A serine on one of the target's loops sat at the centre of this site, with several binder side chains gathered around it. The target was a cation transporter from Bacteroidota, possibly just one domain of it, and the binder was a nanobody. Every structure and binding effect described here was predicted, and none was measured.

Target sequence: MILQATPSEVSLDEVKSKLLDLSEIMKFHDLHVWSLDGNYNVMSVHVRLKQDYKLSEVSDLKEKIRYRLHEESIEHVTIEIGGKDGGCSYGKSKI

Starting nanobody: QVQLVESGGGLVQPGGSLRLSCAASGSNFRVVAQGWYRQAPGKQRELVAHISSRGSLAYADSVKGRFTISRDNAKNTVYLQMNSLKPEDTAVYYCNEEGYDLSDDGTDAELKPLSWGQGTQVTVSS

Co-folded model of the target and the binder:
Amino acid sequence: MILQATPSEVSLDEVKSKLLDLSEIMKFHDLHVWSLDGNYNVMSVHVRLKQDYKLSEVSDLKEKIRYRLHEESIEHVTIEIGGKDGGCSYGKSKI
Amino acid sequence: QVQLVESGGGLVQPGGSLRLSCAASGSNFRVVAQGWYRQAPGKQRELVAHISSRGSLAYADSVKGRFTISRDNAKNTVYLQMNSLKPEDTAVYYCNEEGYDLSDDGTDAELKPLSWGQGTQVTVSS
């Protein structure tokens, strides 16, 4: 099915703005938003941080992201977070 | 062209305080992020503090609780208040402005430095 288009109630510009407003974030990639059943919006995104934060700080950041995106009608967010270099996360998770 | 001028550096004893200023001219100051970085001799430049265009803050672990970044949009100036200074804080401090490169389809974004100041020396020594 070709229903990968953004749900009408979700503003991608606001989603991106809220994500980019977080100073911990160096970049994001592969941001996608879709609806599972017309009323349940989900998002996936890969995020790279400006530095290697502690696990507790990364956990707090994930909560900030989820809260901000819930305000934009995103019910569930899958967030993959990499540290400063990014490559360490990719190598770790697949090998 | 954007120009960034740092000031407020100097020699200070351990435990002392300094306030760095970074004045921007020619900048779209309200819509860019600002950061303070430092570089000690023989070391890589490292992030000290960052403030997003909407005011979100980030700090390096080594300075949390001691340093505070702030800005004054009316003066196009970003500040770094440095308290409880230690000898390991000795470095040249640089400010910058940063913006996001957004991919054409909008699925990717990366923070990029737009401009750098020339730096101000901070020396913490007995």

Numbering runs sequentially along each chain, without an antibody scheme. At the start, the nanobody's CDR2 lay against that serine, Ser23, and the helical Asp21 nearby. CDR3 paired its backbone with the target's Met26, Phe28, Asp30 and Leu31, along a strand and the following loop. From the framework, Leu47 rested on the target's Lys50, and Lys64 formed a salt bridge with its Glu57. Each round made one swap in the current lead, initially this design.

Round 1, G106L, gave a poorer predicted binder. Gly106 in CDR3 had hydrogen-bonded through its backbone to the target's Lys16. The leucine variant could not be placed reliably, so one can only infer that the loop needed glycine's small size or backbone freedom.

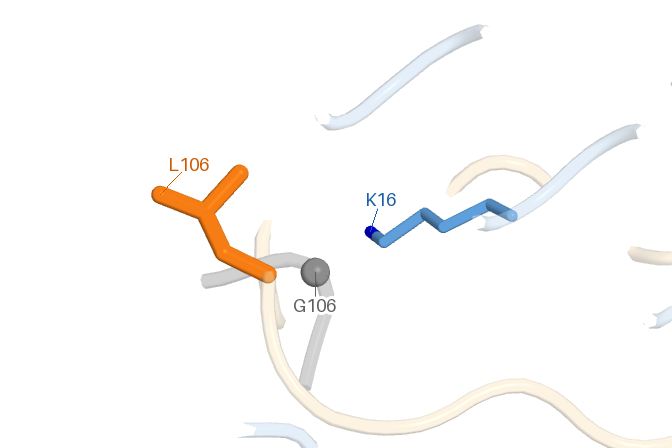
G106L, with the old residue in gray, the new one in orange and the target's Lys16 in blue. Each close-up shows one of several predicted models, with close polar atoms joined by dashes; only those that persist from model to model count as bonds in the text.

In round 2, A58S scored about level with the current lead and was not kept. Ala58 in CDR2 had rested against the target's Ser23. Serine adds only a hydroxyl, but the variant's pose was uncertain, leaving it unclear whether that group found a partner.

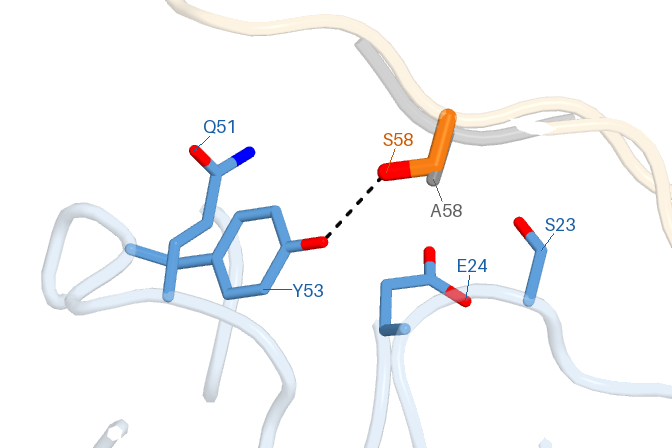
A58S beside the target's Ser23, Glu24, Gln51 and Tyr53.

With T107Y in round 3, the nanobody was less likely to bind, by the model. Thr107 in CDR3 had made backbone-to-backbone hydrogen bonds with the target's Asp30 and Leu31. No dependable pose emerged for tyrosine, whose rigid ring may have been hard to fit beside that pairing.

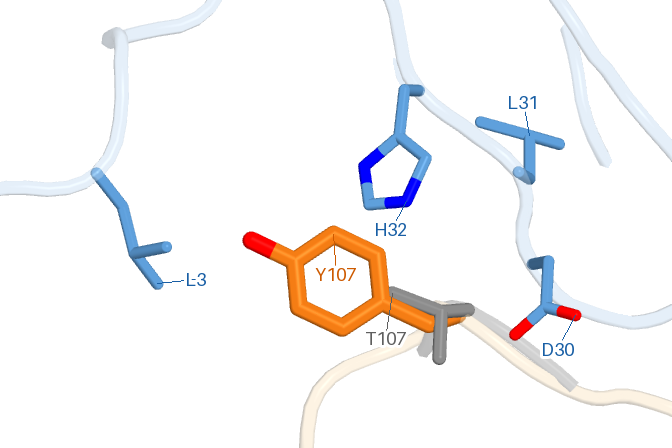
T107Y with the target's Asp30, Leu31 and His32.

Round 4 tried T107I, which left predicted binding about unchanged and was set aside. Isoleucine, branched like threonine, kept both backbone bonds and added contact with the target's Leu31, while the binder's Ser56 lost its packing against the target's Asp21. The threonine hydroxyl appeared dispensable.

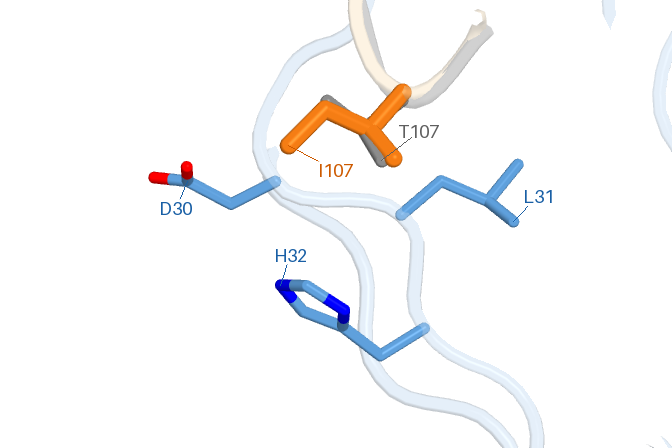
T107I with the target's Asp30, Leu31 and His32.

R54G, in round 5, produced a far better predicted binder and became the current lead. Arg54 in CDR2 had lain against the target's Asp21 and hydrogen-bonded to it through the backbone. Glycine kept only the bond, and the binder's Ser56 also stopped packing against Asp21. These losses do not explain the gain. Glycine may have eased the turn of CDR2, since it reaches backbone angles that strain other residues.

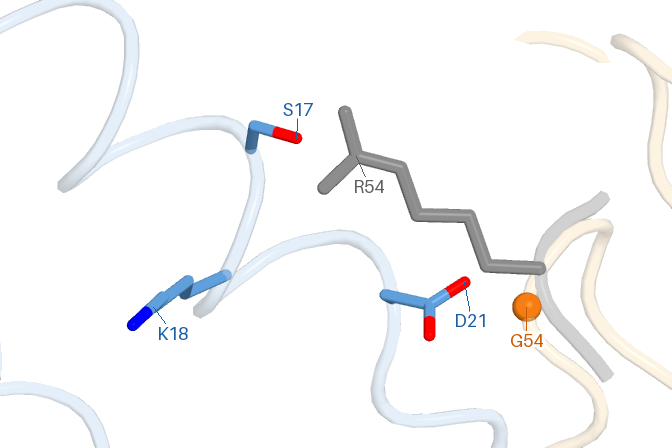
R54G near the target's Ser17, Lys18 and Asp21.

In round 6, A109K scored far below the new lead. Ala109 in CDR3 had nestled against the target's Leu20 and Phe28 while pairing with the Phe28 backbone. Lysine left no trustworthy pose, plausibly because a long, charged side chain did not suit that close, hydrophobic spot.

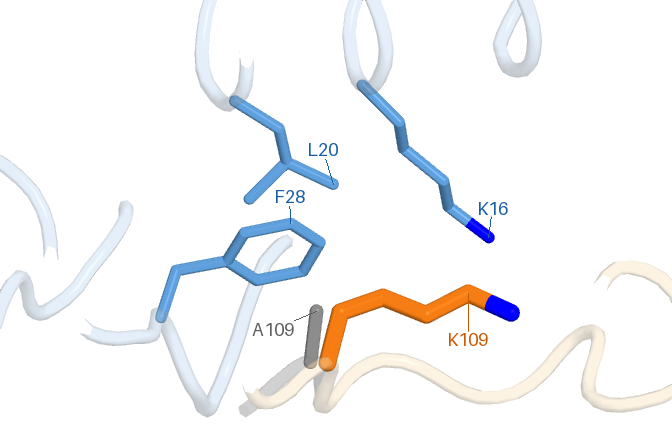
A109K among the target's Lys16, Leu20 and Phe28.

Round 7 brought A109M, a poorer predicted binder. Methionine preserved alanine's contacts and also reached the target's Lys27. Elsewhere, the binder's Glu98 gained a salt bridge to the target's Lys50, but its Tyr100 lost a hydrogen bond to the backbone of the target's Ile25. Even a hydrophobic side chain, it seemed, could be too large here and disturb the rest of CDR3.

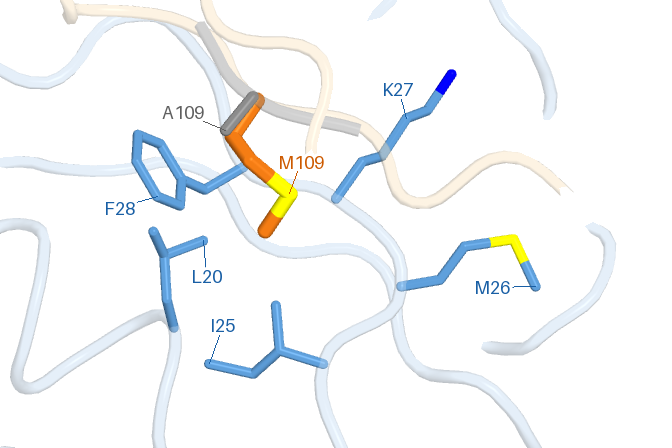
A109M with the target's Leu20, Lys27, Phe28 and their neighbours.

After S52F in round 8, the nanobody was far less likely to bind, by the model. Ser52 in CDR2 had hydrogen-bonded to both the side chain and backbone of the target's Asp21, and through its own backbone to Ser23. Phenylalanine held no stable contact, and the nanobody shifted, parting its His50 from the target's Ser23 and its Leu47 from Lys50. A bulky ring with no hydroxyl presumably could not fit this polar network.

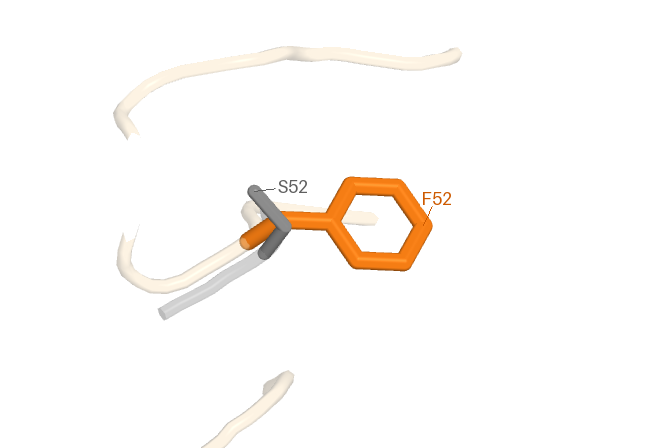
S52F, with the old binder laid onto the new pose and no target residue near enough to draw.

Y59G, the swap in round 9, scored below the current lead. Position 59 in CDR2 kept its backbone hydrogen bond to the target's Gln51, and the binder's Thr107 even gained contact with the target's His32. The interface offered no explanation, though the tyrosine may have supported the nanobody's own fold.

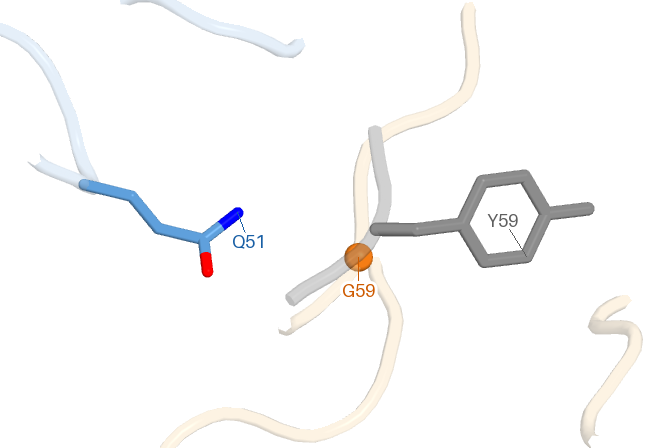
Y59G beside the target's Gln51.

Round 10, I51Q, made little difference to predicted binding and was not adopted. Isoleucine and glutamine at this CDR2 position both only grazed the target's Ser23, so the added polarity had little to act on.

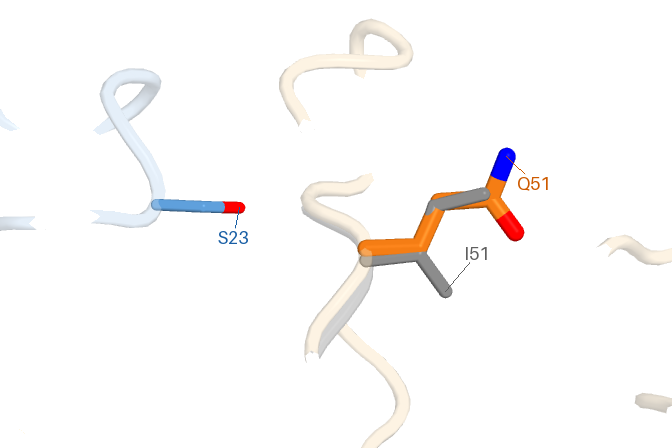
I51Q near the target's Ser23.

In round 11, E110P made a far poorer predicted binder. Glu110 in CDR3 had lain against the target's Lys27, between two binder residues that paired with the target's strand. The variant had no reliable pose. Proline restricts the backbone and probably distorted this stretch, although losing a negative charge near the lysine could also have mattered.

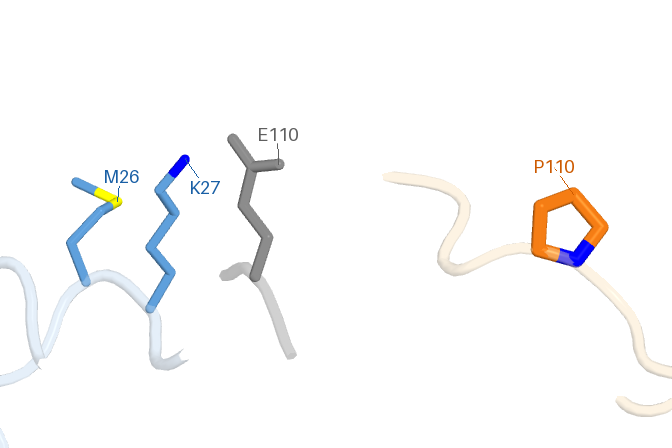
E110P laid onto the earlier design's pose, with the target's Met26 and Lys27.

A109E followed in round 12 and scored far below the current lead. Where alanine had fitted against the target's Leu20 and Phe28, glutamate gave no convincing arrangement. Both charges had now fared badly, suggesting that bulk and the cost of burying a charge mattered more than its sign.

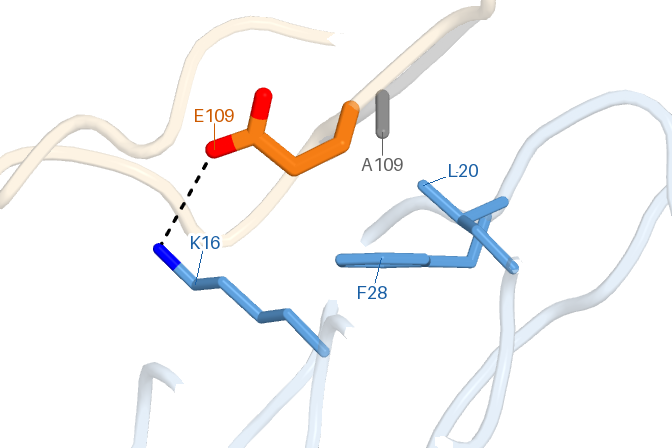
A109E among the target's Lys16, Leu20 and Phe28.

Round 13 tested L57T, which scored about the same as the current lead and was left behind. Leu57 in CDR2 had only brushed the target's Ser23 and Glu24, and the smaller, more polar threonine did likewise.

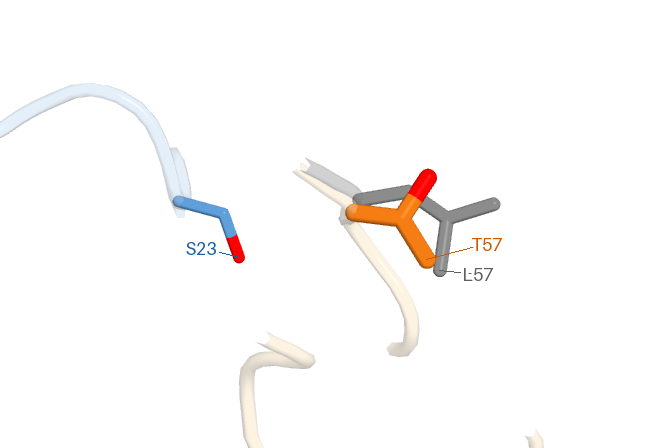
L57T near the target's Ser23.

With S52D in round 14, the design was less likely to bind, by the model. Aspartate kept none of serine's bonds to the target's Asp21 and Ser23. The nanobody moved, its Leu47 and His50 losing contacts as its Arg30 met the target's Ser17 and Leu20. Like phenylalanine, aspartate is larger than serine and lacks its hydroxyl donor, and its charge would also be expected to repel Asp21.

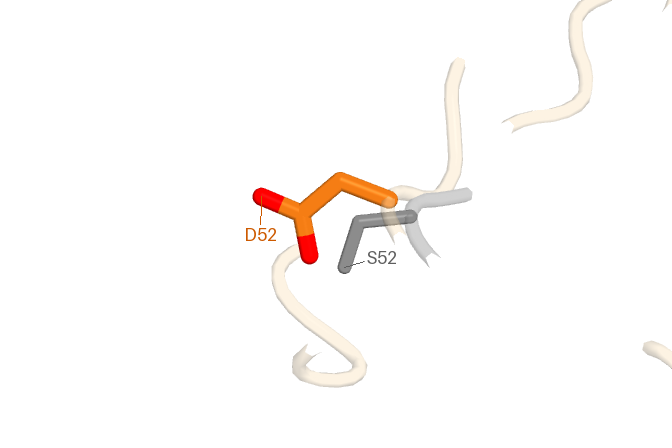
S52D, with the old binder laid onto the new pose and no target residue within drawing range.

Round 15, A109N, yielded a far poorer predicted binder. Alanine's fit against the target's Leu20 and Phe28 again gave way to an unresolved pose. Since asparagine is neutral, charge alone could not account for this position. Every replacement was larger than alanine, and the polar ones fared worst.

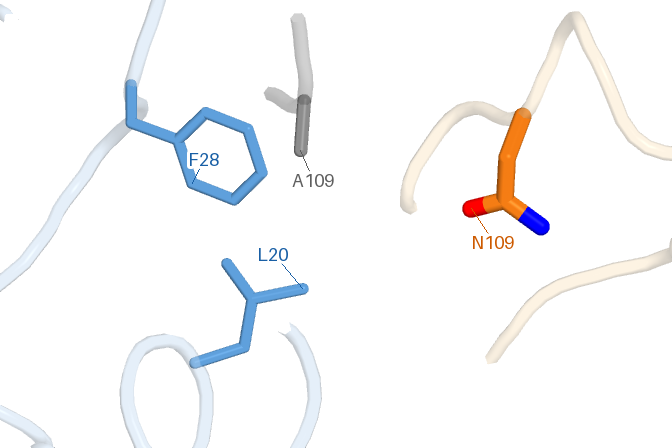
A109N laid onto the earlier design's pose, with the target's Leu20 and Phe28.

In round 16, Y100W scored above the current lead and took its place. Tyr100 in CDR3 had packed against the target's Leu20 and hydrogen-bonded to the Ile25 backbone. Tryptophan bonded to the Leu20 backbone instead and spread across Leu20, Ile25 and Met26. The binder's Ser56 gained a bond to the backbone of the target's Asp21, while its Ala109 lost touch with Leu20. The broader ring probably covered this hydrophobic patch better while still offering a hydrogen-bond donor.

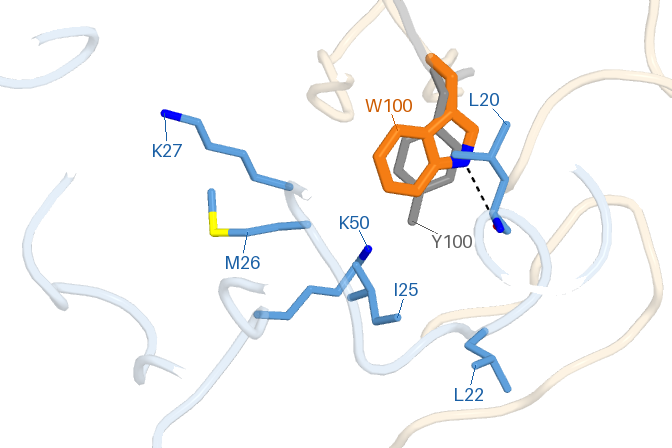
Y100W with the target's Leu20, Ile25, Met26 and surrounding residues.

G106M, in round 17, left the nanobody far less likely to bind, by the model. In the current lead, Gly106 only skimmed the target's Lys16 and Phe28, whereas methionine packed against Lys16. That added contact does not explain the drop, but together with the leucine result it suggested that the loop preferred glycine here.

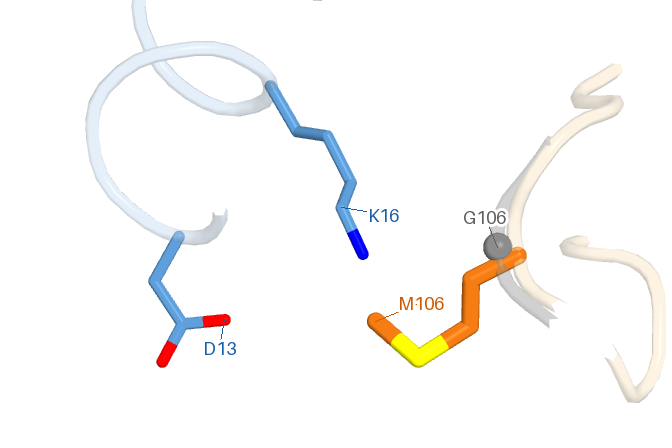
G106M beside the target's Asp13 and Lys16.

Round 18 introduced T107K, which was about as good a predicted binder as the current lead and was not retained. Lysine preserved the backbone bonds to the target's Asp30 and Leu31 and traded packing on Leu31 for His32, while the binder's Asp108 gained a bond to the Asp30 backbone. The backbone seemed to do the work here, with room for isoleucine or a flexible lysine though not for tyrosine.

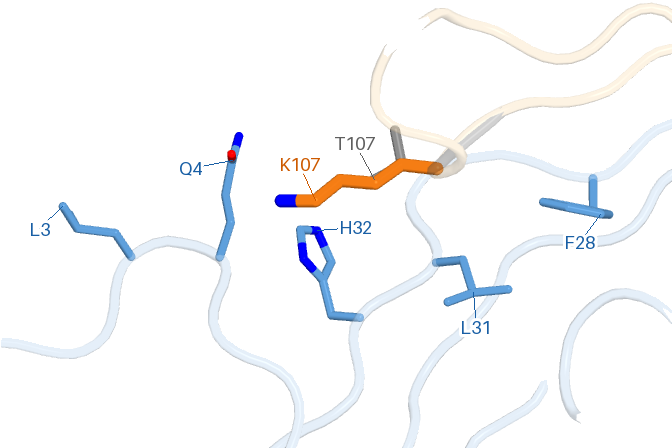
T107K with the target's Phe28, Leu31, His32 and nearby residues.

In round 19, A58I gave a better predicted binder and became the current lead. Alanine had touched only the target's Ser23, but isoleucine also reached Glu24 and Lys50, and the framework's Tyr37 gained a hydrogen bond to that lysine. Charged side chains have nonpolar stems, and isoleucine probably filled space against them that alanine and serine were too short to reach.

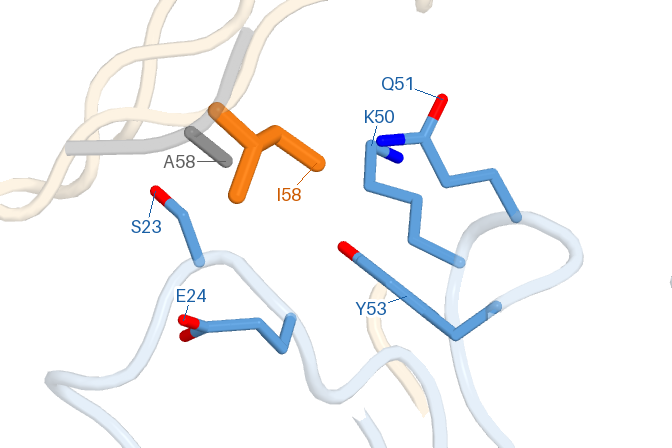
A58I with the target's Ser23, Glu24, Lys50, Gln51 and Tyr53.

The best design overall carried R54G/A58I/Y100W. It was a far better predicted binder than the starting nanobody, and its interface was modelled with confidence.

Final nanobody: QVQLVESGGGLVQPGGSLRLSCAASGSNFRVVAQGWYRQAPGKQRELVAHISSGGSLIYADSVKGRFTISRDNAKNTVYLQMNSLKPEDTAVYYCNEEGWDLSDDGTDAELKPLSWGQGTQVTVSS

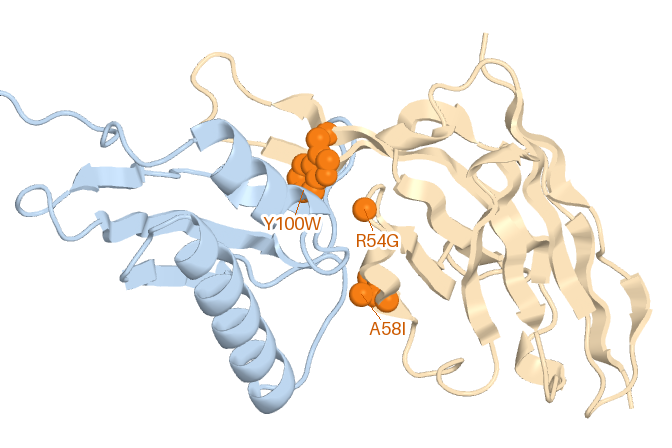
The final complex, with the target pale blue, the binder pale orange and the side chains changed from the start as orange spheres.

Against this target, the predictions favored a close polar fit around Asp21 and Ser23, supplied in CDR2 by His50, Ser56 and the small hydroxyl of Ser52, with glycine at 54. They favored larger hydrophobic side chains at two binder positions: isoleucine at 58, against the target's Ser23, Glu24 and Lys50, and tryptophan at 100, over its Leu20, Ile25 and Met26. In CDR3, residues 107, 109 and 111 carried the backbone pairing along the target's Met26 to Leu31, with alanine preferred at 109 and glycine at 106. The binder's Tyr37 and Glu98 met the target's Lys50, and its Lys64 met Glu57, though none of these was varied.

Binder positions 51, 57 and, within limits, 107 tolerated change. The predictions disfavored bulk or negative charge at 52, glycine in place of Tyr59, large side chains at 106, tyrosine at 107, proline at 110, and larger residues at 109, especially polar or charged ones.